Client: Which surface of the target does the binder cover? The target is an archaeal YprB ribonuclease H-like domain-containing protein, possibly one domain of it: MKPITLDIETSGLDPITEMIIAIGYRVGNSKTKVIFSEKPETERETIEQFINLIKEQNPEKTVLVTFRGKNFDIPFLILRAIKYDIDPTPLLALKHVDIHEILKSFTGKSVSLDAIREFIGSWRKTKYTGRSVPALYRDYLKTGDETFKKKIVKHLVDDVNTTYKMYLKISKILNFIFSEKDKNINLKI

The starting minibinder has 63 residues: MLREIDRKNGVVIIQDFTPDNFNLTDAGKEAYKLYMAISDIIDFSNDPEARRAAEALIKELFE

Predicted starting complex, target first:
């Protein structure tokens, strides 16, 4: 199974009123890429490019990997795609591993991405700013200063890479989990 | 470091060229820390001279 690790940055939590600023993804062990909306009105193109990438995948050999994506990233992508009359069903055709749900099942509690970074011994950087992603995006739109965009992108890349590394650590046992409980792990959207 | 690799229709594609930071030896961890310090100058400095010097240093030390 080839993993596609996914994370998104948004202007807020509500997909009806908020937009996707950027989509970060890592195909297999390749380097992470980010599709960034230069302006709010280009959100359609961001979503379309990502959906087209997913359409190129063989669903039988591809797994979507996320952190909390079952309840946030995937519903957000679907609803924004619907807004633009883009067919979101390629996303629904992939099997999905939500790292947050797996770790919650094993530990009995919610496990943060920061806790995962410490658990796997990943190098941690000091945060580049105290400002939120929506605030950084607004400042980028207002000033054109590339450092705001790069702060958003770096945060997104760090999250995608951490999610991918955690997936690699557990990937050997996923076959045993799926063979015993595969109907309970499959994506329910 | 982050590099823009494509731009079309008001969307940019940015690729992260940072080496992976897991399964490193102790020496590898120190090299990674140095790489990241230099890479942050490239990505976040507003000083063109600092960025050029950092790019040259990456090429010398890691390429």
């Amino acid at each position: 199974m080839k993993p596609i690790t996914l994370d998104i940055e948004t202007s807020g939590l509500d997909p009806i009123t908020e937009m996707i600023i950027a989509i970060g993804y890592r195909v297999g062990n390749s380097k992470t890429k980010v599709i960034f909306s230069e302006k709010p009105e280009t959100e359609r193109e961001t979503i379309e490019q990502f959906i087209n990438l997913i359409k190129e995948q063989n669903p039988e050999k591809t797994v979507l990997v996320t952190f909390r994506g079952k309840n946030f990233d995937i519903p957000f992508l679907i609803l924004r795609a619907i807004k633009y009359d883009i067919d979101p069903t390629p996303l629904l055709a992939l099997k999905h591993v939500d790292i947050h749900e797996i770790l919650k099942s094993f530990t009995g509690k919610s496990v943060s991405l920061d806790a995962i970074r410490e658990f796997i011994g990943s190098w941690r950087k000091t945060k580049y700013t105290g400002r939120s992603v929506p605030a950084l995006y607004r400042d980028y739109l207002k000033t054109g200063d590339e450092t705001f965009k790069k702060k958003i992108v770096k945060h997104l890349v760090d999250d995608v890479n951490t999610t991918y590394k955690m997936y690699l650590k557990i990937s050997k046992i996923l076959n045993f989990i799926f063979s015993e409980k595969d109907k309970n792990i499959n994506l329910k959207i | 470091m982050l590099r823009e690799i494509d731009r079309k229709n008001g969307v940019v594609i940015i690729q992260d060229f940072t080496p992976d930071n897991f399964n490193l030896t102790d020496a590898g961890k120190e090299a990674y820390k140095l790489y990241m310090a230099i890479s942050d100058i490239i990505d976040f400095s507003n000083d063109p001279e600092a960025r050029r010097a950092a790019e040259a240093l990456i090429k010398e030390l890691f390429e």

Consultant: It pairs with an exposed strand around target Thr32 to Phe36, and covers nearby helices and the Trp123 loop. All structures and binding changes here are computed from modelled interfaces, not measured.

Client: Is Gly10Lys + Asp20Gln + Asp40Trp likely to make the binder stickier? Gly10's backbone hydrogen-bonds to target Glu38 and Thr42, Asp20 pairs with target Arg26, and Asp40 bonds to target Tyr128.

Consultant: No, it is predicted to be far less sticky, with no reliable placement. The loop may need glycine's flexibility, but any of the replacements could be responsible.

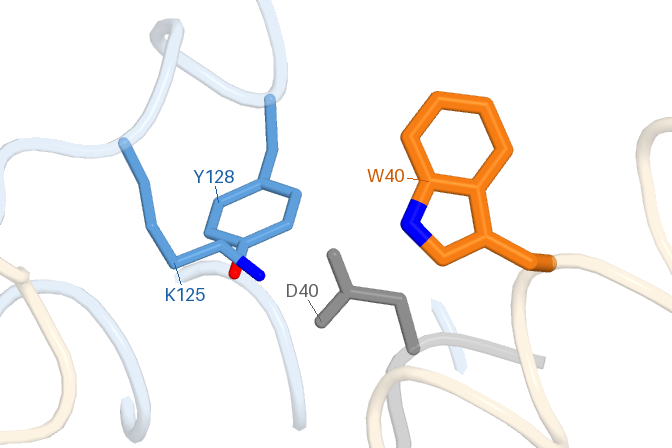
Asp40Trp overlaid on the earlier pose near Lys125 and Tyr128, with the old side chain gray, the new orange and target residues blue. In every panel, a dashed line is a polar contact in that particular model; only those that persist from model to model count as bonds in the text.

Client: Does Asn46His impair binding? This loop asparagine has no lasting target contact.

Consultant: No, predicted binding improves, and the replacement stays. His46 hydrogen-bonds to target Asp145 and rests against it and Thr147, probably adding a foothold.

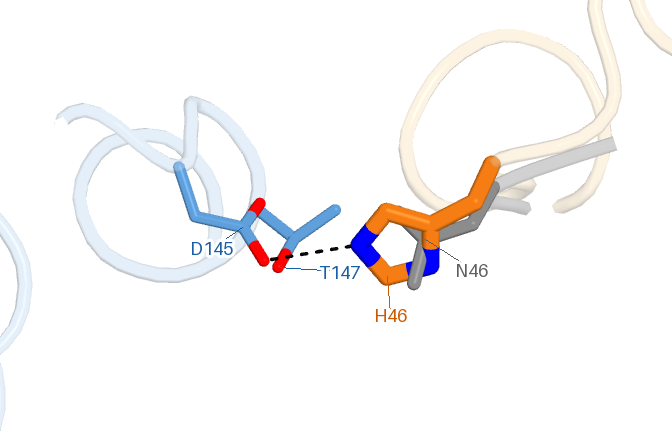
Asn46His beside target Asp145 and Thr147.

Client: How does Phe17Gln + Asn21Asp + Met36Asp stack up against the best design so far? Phe17 grazes target Lys31, Asn21 hydrogen-bonds to target Ser122, Trp123 and Lys165, and helical Met36 touches target Lys125.

Consultant: Ahead in the prediction, so all three carry forward. Gln17 makes a backbone hydrogen bond with target Lys31, while Asp21 and Asp36 form salt bridges with target Lys165 and Lys154. Acids plausibly suit this basic surface, although binder Asp20 loses its bridge.

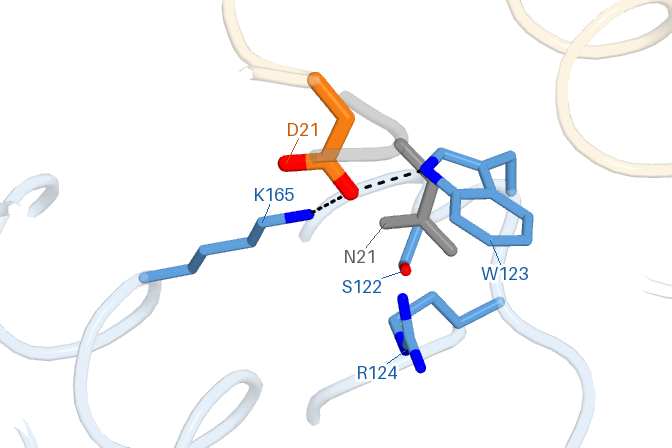
Asn21Asp among target Ser122, Trp123, Arg124 and Lys165.

Client: What would you anticipate from Asn9Gly + Val11Ser + Tyr32Asp? Asn9 touches target Glu45, strand residue Val11 meets target Glu45 and Thr46, and Tyr32 leans on target Trp123.

Consultant: A large predicted decline. Ser11 gains hydrogen bonds, but the binder shifts and positions 9 and 32 nearly disengage. Lost packing may outweigh the new bonds.

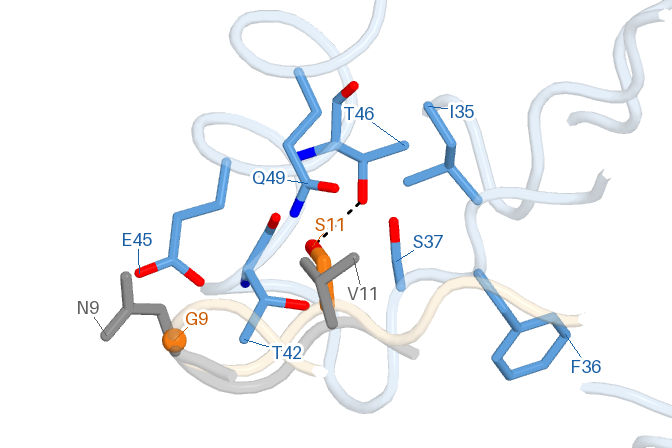
Val11Ser and Asn9Gly near target Thr42, Glu45 and Thr46.

Client: Does Arg7Lys + Asp20Ser + Asp36Asn raise, lower or preserve binding? Arg7 pairs with target Glu38, Asp20 grazes target Asn29, and Asp36 meets target Trp123 and Lys154.

Consultant: It lowers predicted binding. Ser20 bonds to target Asn29's backbone, but positions 7 and 36 lose their salt bridges, a likely cost.

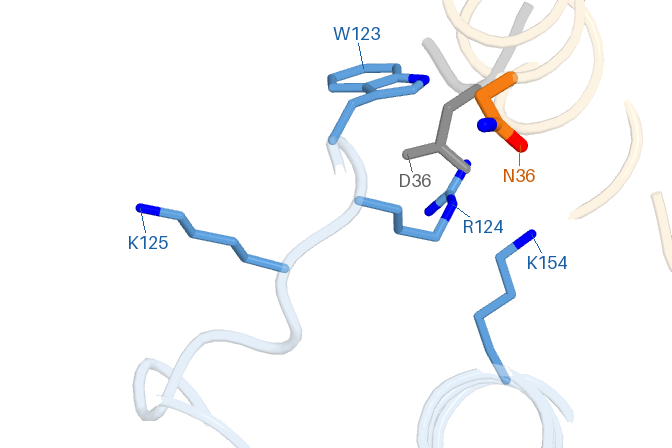
Asp36Asn near target Trp123 and Lys154.

Client: Is Thr18Ser + Asp20Asn + Lys29Leu likely to be stickier? The first two only skim the target, while helical Lys29 bonds to target Gly121's backbone and touches Trp123.

Consultant: Yes, it is predicted to be stickier and becomes the best design so far. Asn20 hydrogen-bonds to target Arg26 and Asn29, and Leu29 offers target Trp123 a nonpolar neighbor. Either could help; Ser18 stays peripheral.

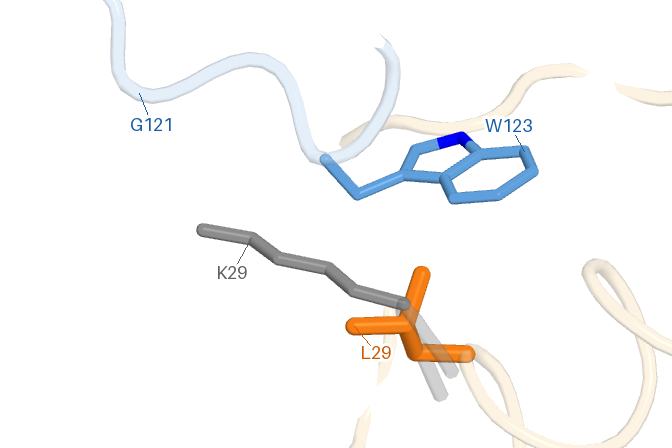
Lys29Leu beside target Gly121 and Trp123.

Client: Does Arg7Trp + Asn20Gln + Asp43Ser impair binding? Arg7 pairs with target Glu38, Asn20 holds those new bonds, and Asp43 brushes target Thr147 and Lys150.

Consultant: Yes, severely in the model, leaving no dependable pose. Removing Arg7's charge may contribute.

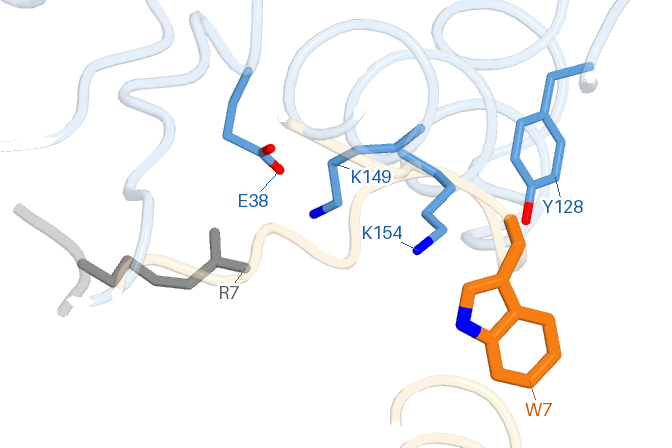
Arg7Trp overlaid on the earlier pose near target Glu38 and Lys149.

Client: How does Gln15His compare with the best design so far? Gln15, on the pairing strand, lies against target Lys31 and Lys33.

Consultant: Far behind in predicted binding, with no clear placement. A rigid ring may fit poorly between those lysines.

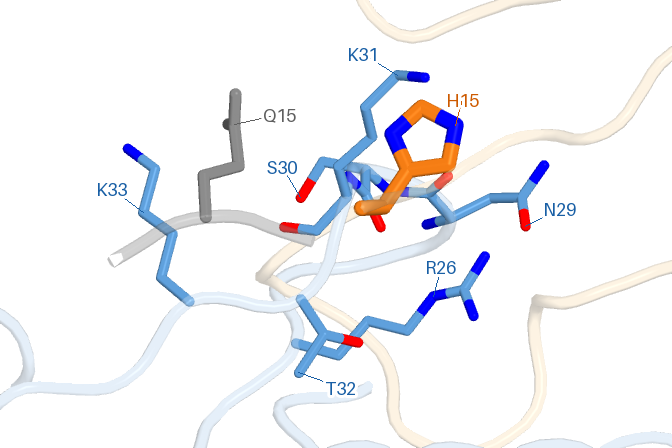
Gln15His overlaid on the earlier pose near target Lys31 and Lys33.

Client: What would you expect from Asp43Glu? This helical aspartate hardly reaches target Thr147 and Lys150.

Consultant: A steep predicted decline. Glu43 gains a salt bridge with target Lys150, while binder Leu2 loses contact with target Lys154. These contacts don't explain so large a drop.

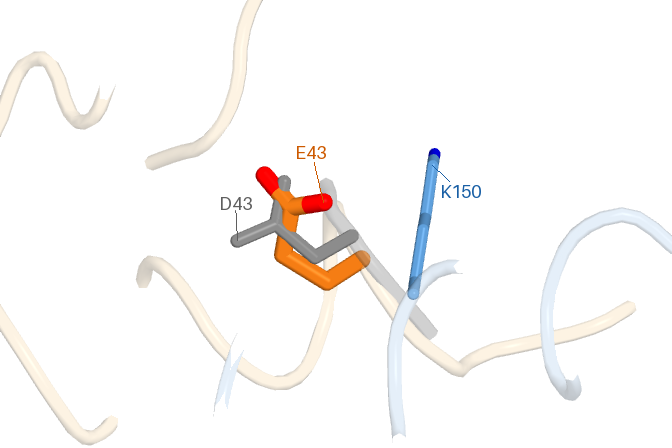
Asp43Glu beside target Lys150.

Client: Does Leu2Pro + Asp21Ser + Phe44Tyr raise, lower or preserve binding? Leu2 and Phe44 cover the target helix around Lys150 and Lys154, and Asp21 pairs with target Lys165.

Consultant: It sharply lowers predicted binding, and the pose becomes uncertain. Proline may disrupt the first strand, and serine cannot keep the salt bridge.

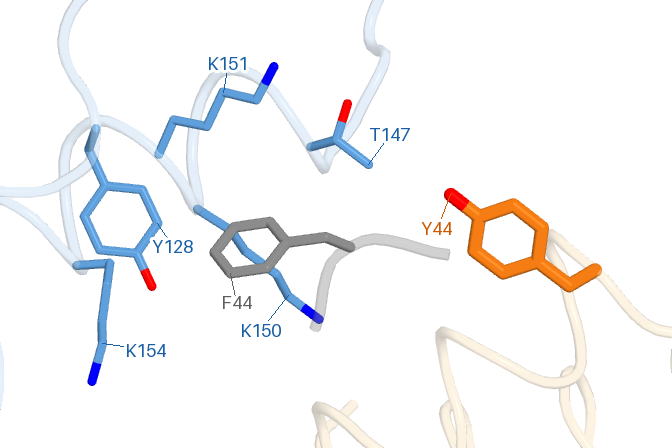
Phe44Tyr overlaid on the earlier pose near target Lys150, Lys151 and Lys154.

Client: Is Gln17Trp likely to be stickier? Loop residue Gln17 has a backbone hydrogen bond with target Lys31.

Consultant: No, it is expected to be much less sticky. Trp17 rests on that lysine, but the bond disappears, along with binder Asn20's bonds and Phe22's contact with target Leu168. Its bulk probably disturbs the loop.

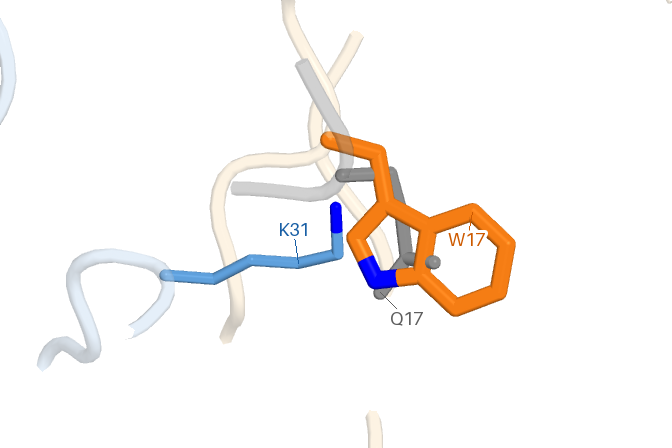
Gln17Trp beside target Lys31.

Client: Does Asp36Trp impair binding? Asp36 touches target Trp123 and now pairs with target Arg124.

Consultant: Yes, predicted binding is impaired. Trp36 lies against target Trp123 and Lys154, and binder Asp40 and Asp43 gain bridges to that lysine. As with asparagine, losing the charge at 36 may matter more.

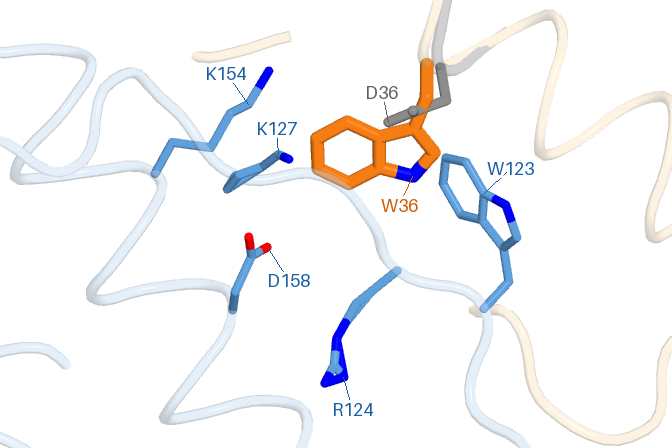
Asp36Trp near target Trp123, Arg124 and Lys154.

Client: How does Gly10Ala + Val11Ile + Tyr32Trp stack up? Gly10 bonds to target Glu38 and Thr42, Val11 touches target Glu45 and Thr46, and Tyr32 meets target Trp123.

Consultant: It is predicted to fall far behind, without a credible pose. Every side chain grows, so crowding is plausible.

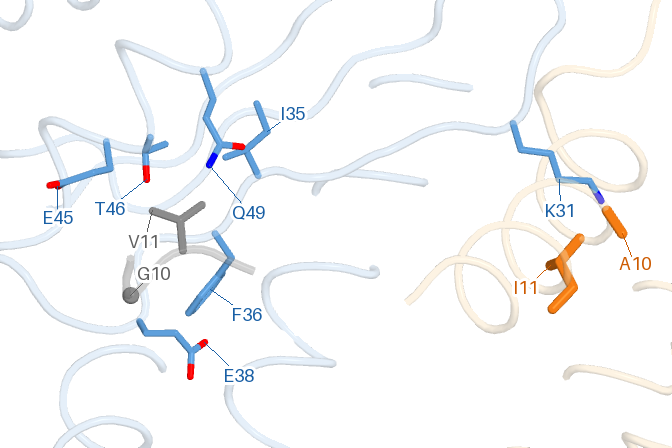
Val11Ile and Gly10Ala overlaid on the earlier pose near target Glu38, Glu45 and Thr46.

Client: What would you anticipate from Ile5Tyr + Leu29Phe + Lys33Tyr? Ile5 touches target Lys33, while binder Leu29 and Lys33 contact target Trp123.

Consultant: A large computed decline. Tyr5 keeps its partner, but the binder shifts and both new helix rings lose target Trp123, perhaps being too bulky there.

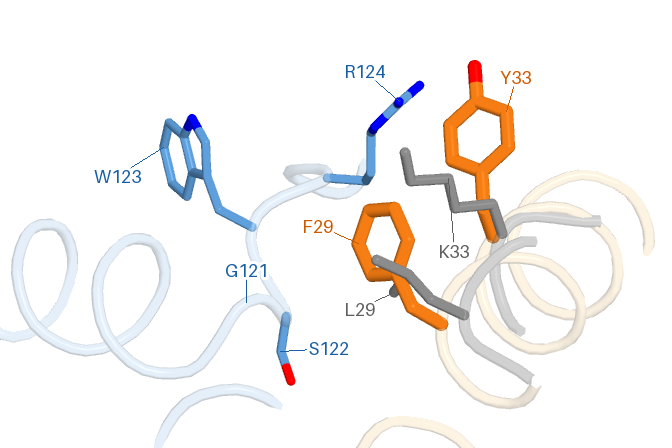
Leu29Phe and Lys33Tyr near target Gly121, Trp123 and Arg124, with the old binder overlaid on the new pose.

Client: Does Gly10Ser + Asp16Lys + Tyr32His raise, lower or preserve binding? Gly10 and Asp16 make backbone bonds to target Glu38 and Thr32, and Tyr32 touches target Trp123.

Consultant: It greatly lowers modelled binding, with no trustworthy placement. Glycine is lost again, and the target's basic helix may repel lysine, but neither effect is isolated.

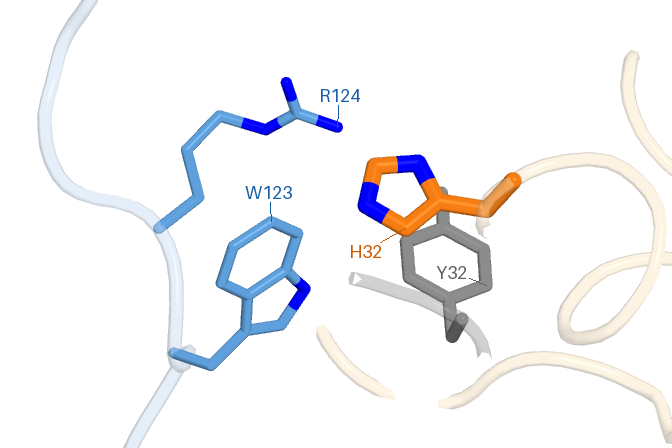
Tyr32His overlaid on the earlier pose near target Trp123 and Arg124.

Client: Is Ile5Leu likely to be stickier? Ile5, in the first strand, rests on target Lys33.

Consultant: No, far less sticky by prediction, with no settled pose. Isoleucine's branching near the backbone favors strands, which might explain the sensitivity.

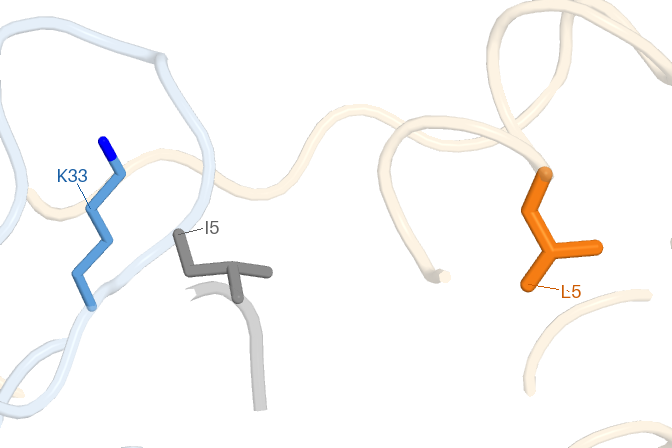
Ile5Leu overlaid on the earlier pose beside target Lys33.

Client: Does Ile14Arg impair binding? Ile14 pairs backbones with target Val34 and nestles against target Lys149 and Val153.

Consultant: Yes, the predicted loss is large, and no convincing pose emerges. Arginine likely puts positive charge beside a lysine where nonpolar packing is needed.

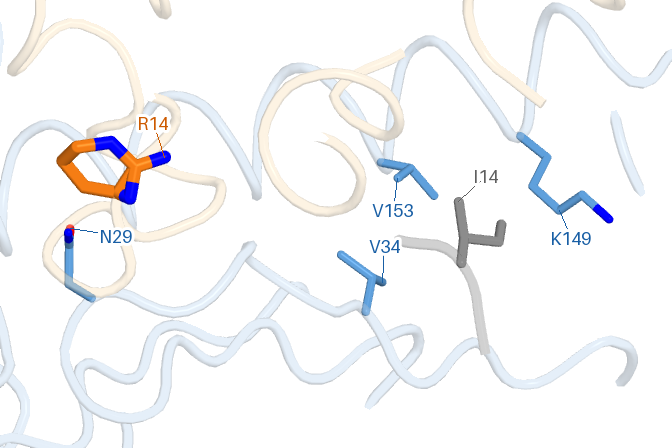
Ile14Arg overlaid on the earlier pose near target Val34, Lys149 and Val153.

Client: How does Asp16Phe compare with the best design so far? Asp16 pairs backbones with target Thr32 and touches target Val157.

Consultant: Far behind, as modelled. Phe16 keeps both contacts and adds target Lys154, but binder Leu2 loses that lysine, and binder Gln17 and Asn20 lose bonds to target Lys31 and Arg26. The ring may displace its neighbors.

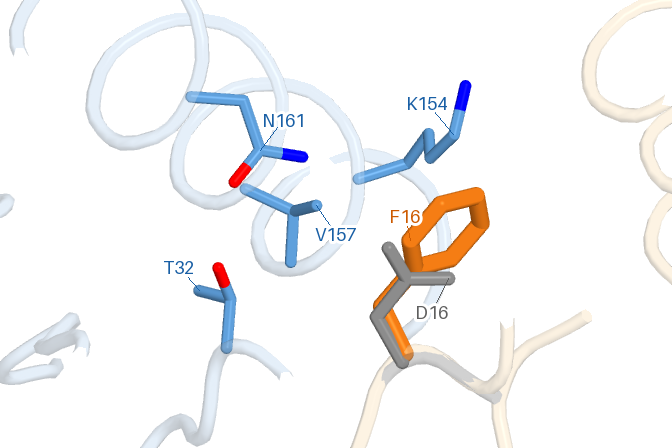
Asp16Phe near target Thr32, Lys154, Val157 and Asn161.

Client: Which design is best overall?

Consultant: The one carrying Phe17Gln + Thr18Ser + Asp20Asn + Asn21Asp + Lys29Leu + Met36Asp + Asn46His. It has a confidently modelled interface and is predicted to bind far better than the start: MLREIDRKNGVVIIQDQSPNDFNLTDAGLEAYKLYDAISDIIDFSHDPEARRAAEALIKELFE

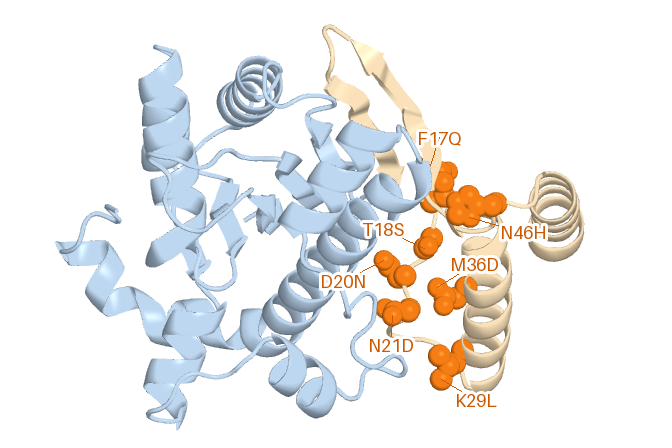
The final complex, with the target pale blue, the binder pale orange and changed side chains as orange spheres.

Client: What does this target want from a binder?

Consultant: The predictions favor backbone pairing through binder Gly10, Val12, Ile14 and Asp16, supported by Ile5 and Gln15, with Leu2 and Phe44 against the target's lysine-rich helix. Around that core, they favor histidine at 46, acids at 21 and 36, amides at 17 and 20, Arg7 opposite target Glu38, and Leu29 and Tyr32 on target Trp123. Several of these preferences, including Gly10, rest only on combined replacements.

They disfavor rings at binder positions 15, 16, 17 and 36, arginine at 14, and even the conservative Ile5Leu and Asp43Glu. An added contact is no assurance of better predicted binding when existing ones are disturbed.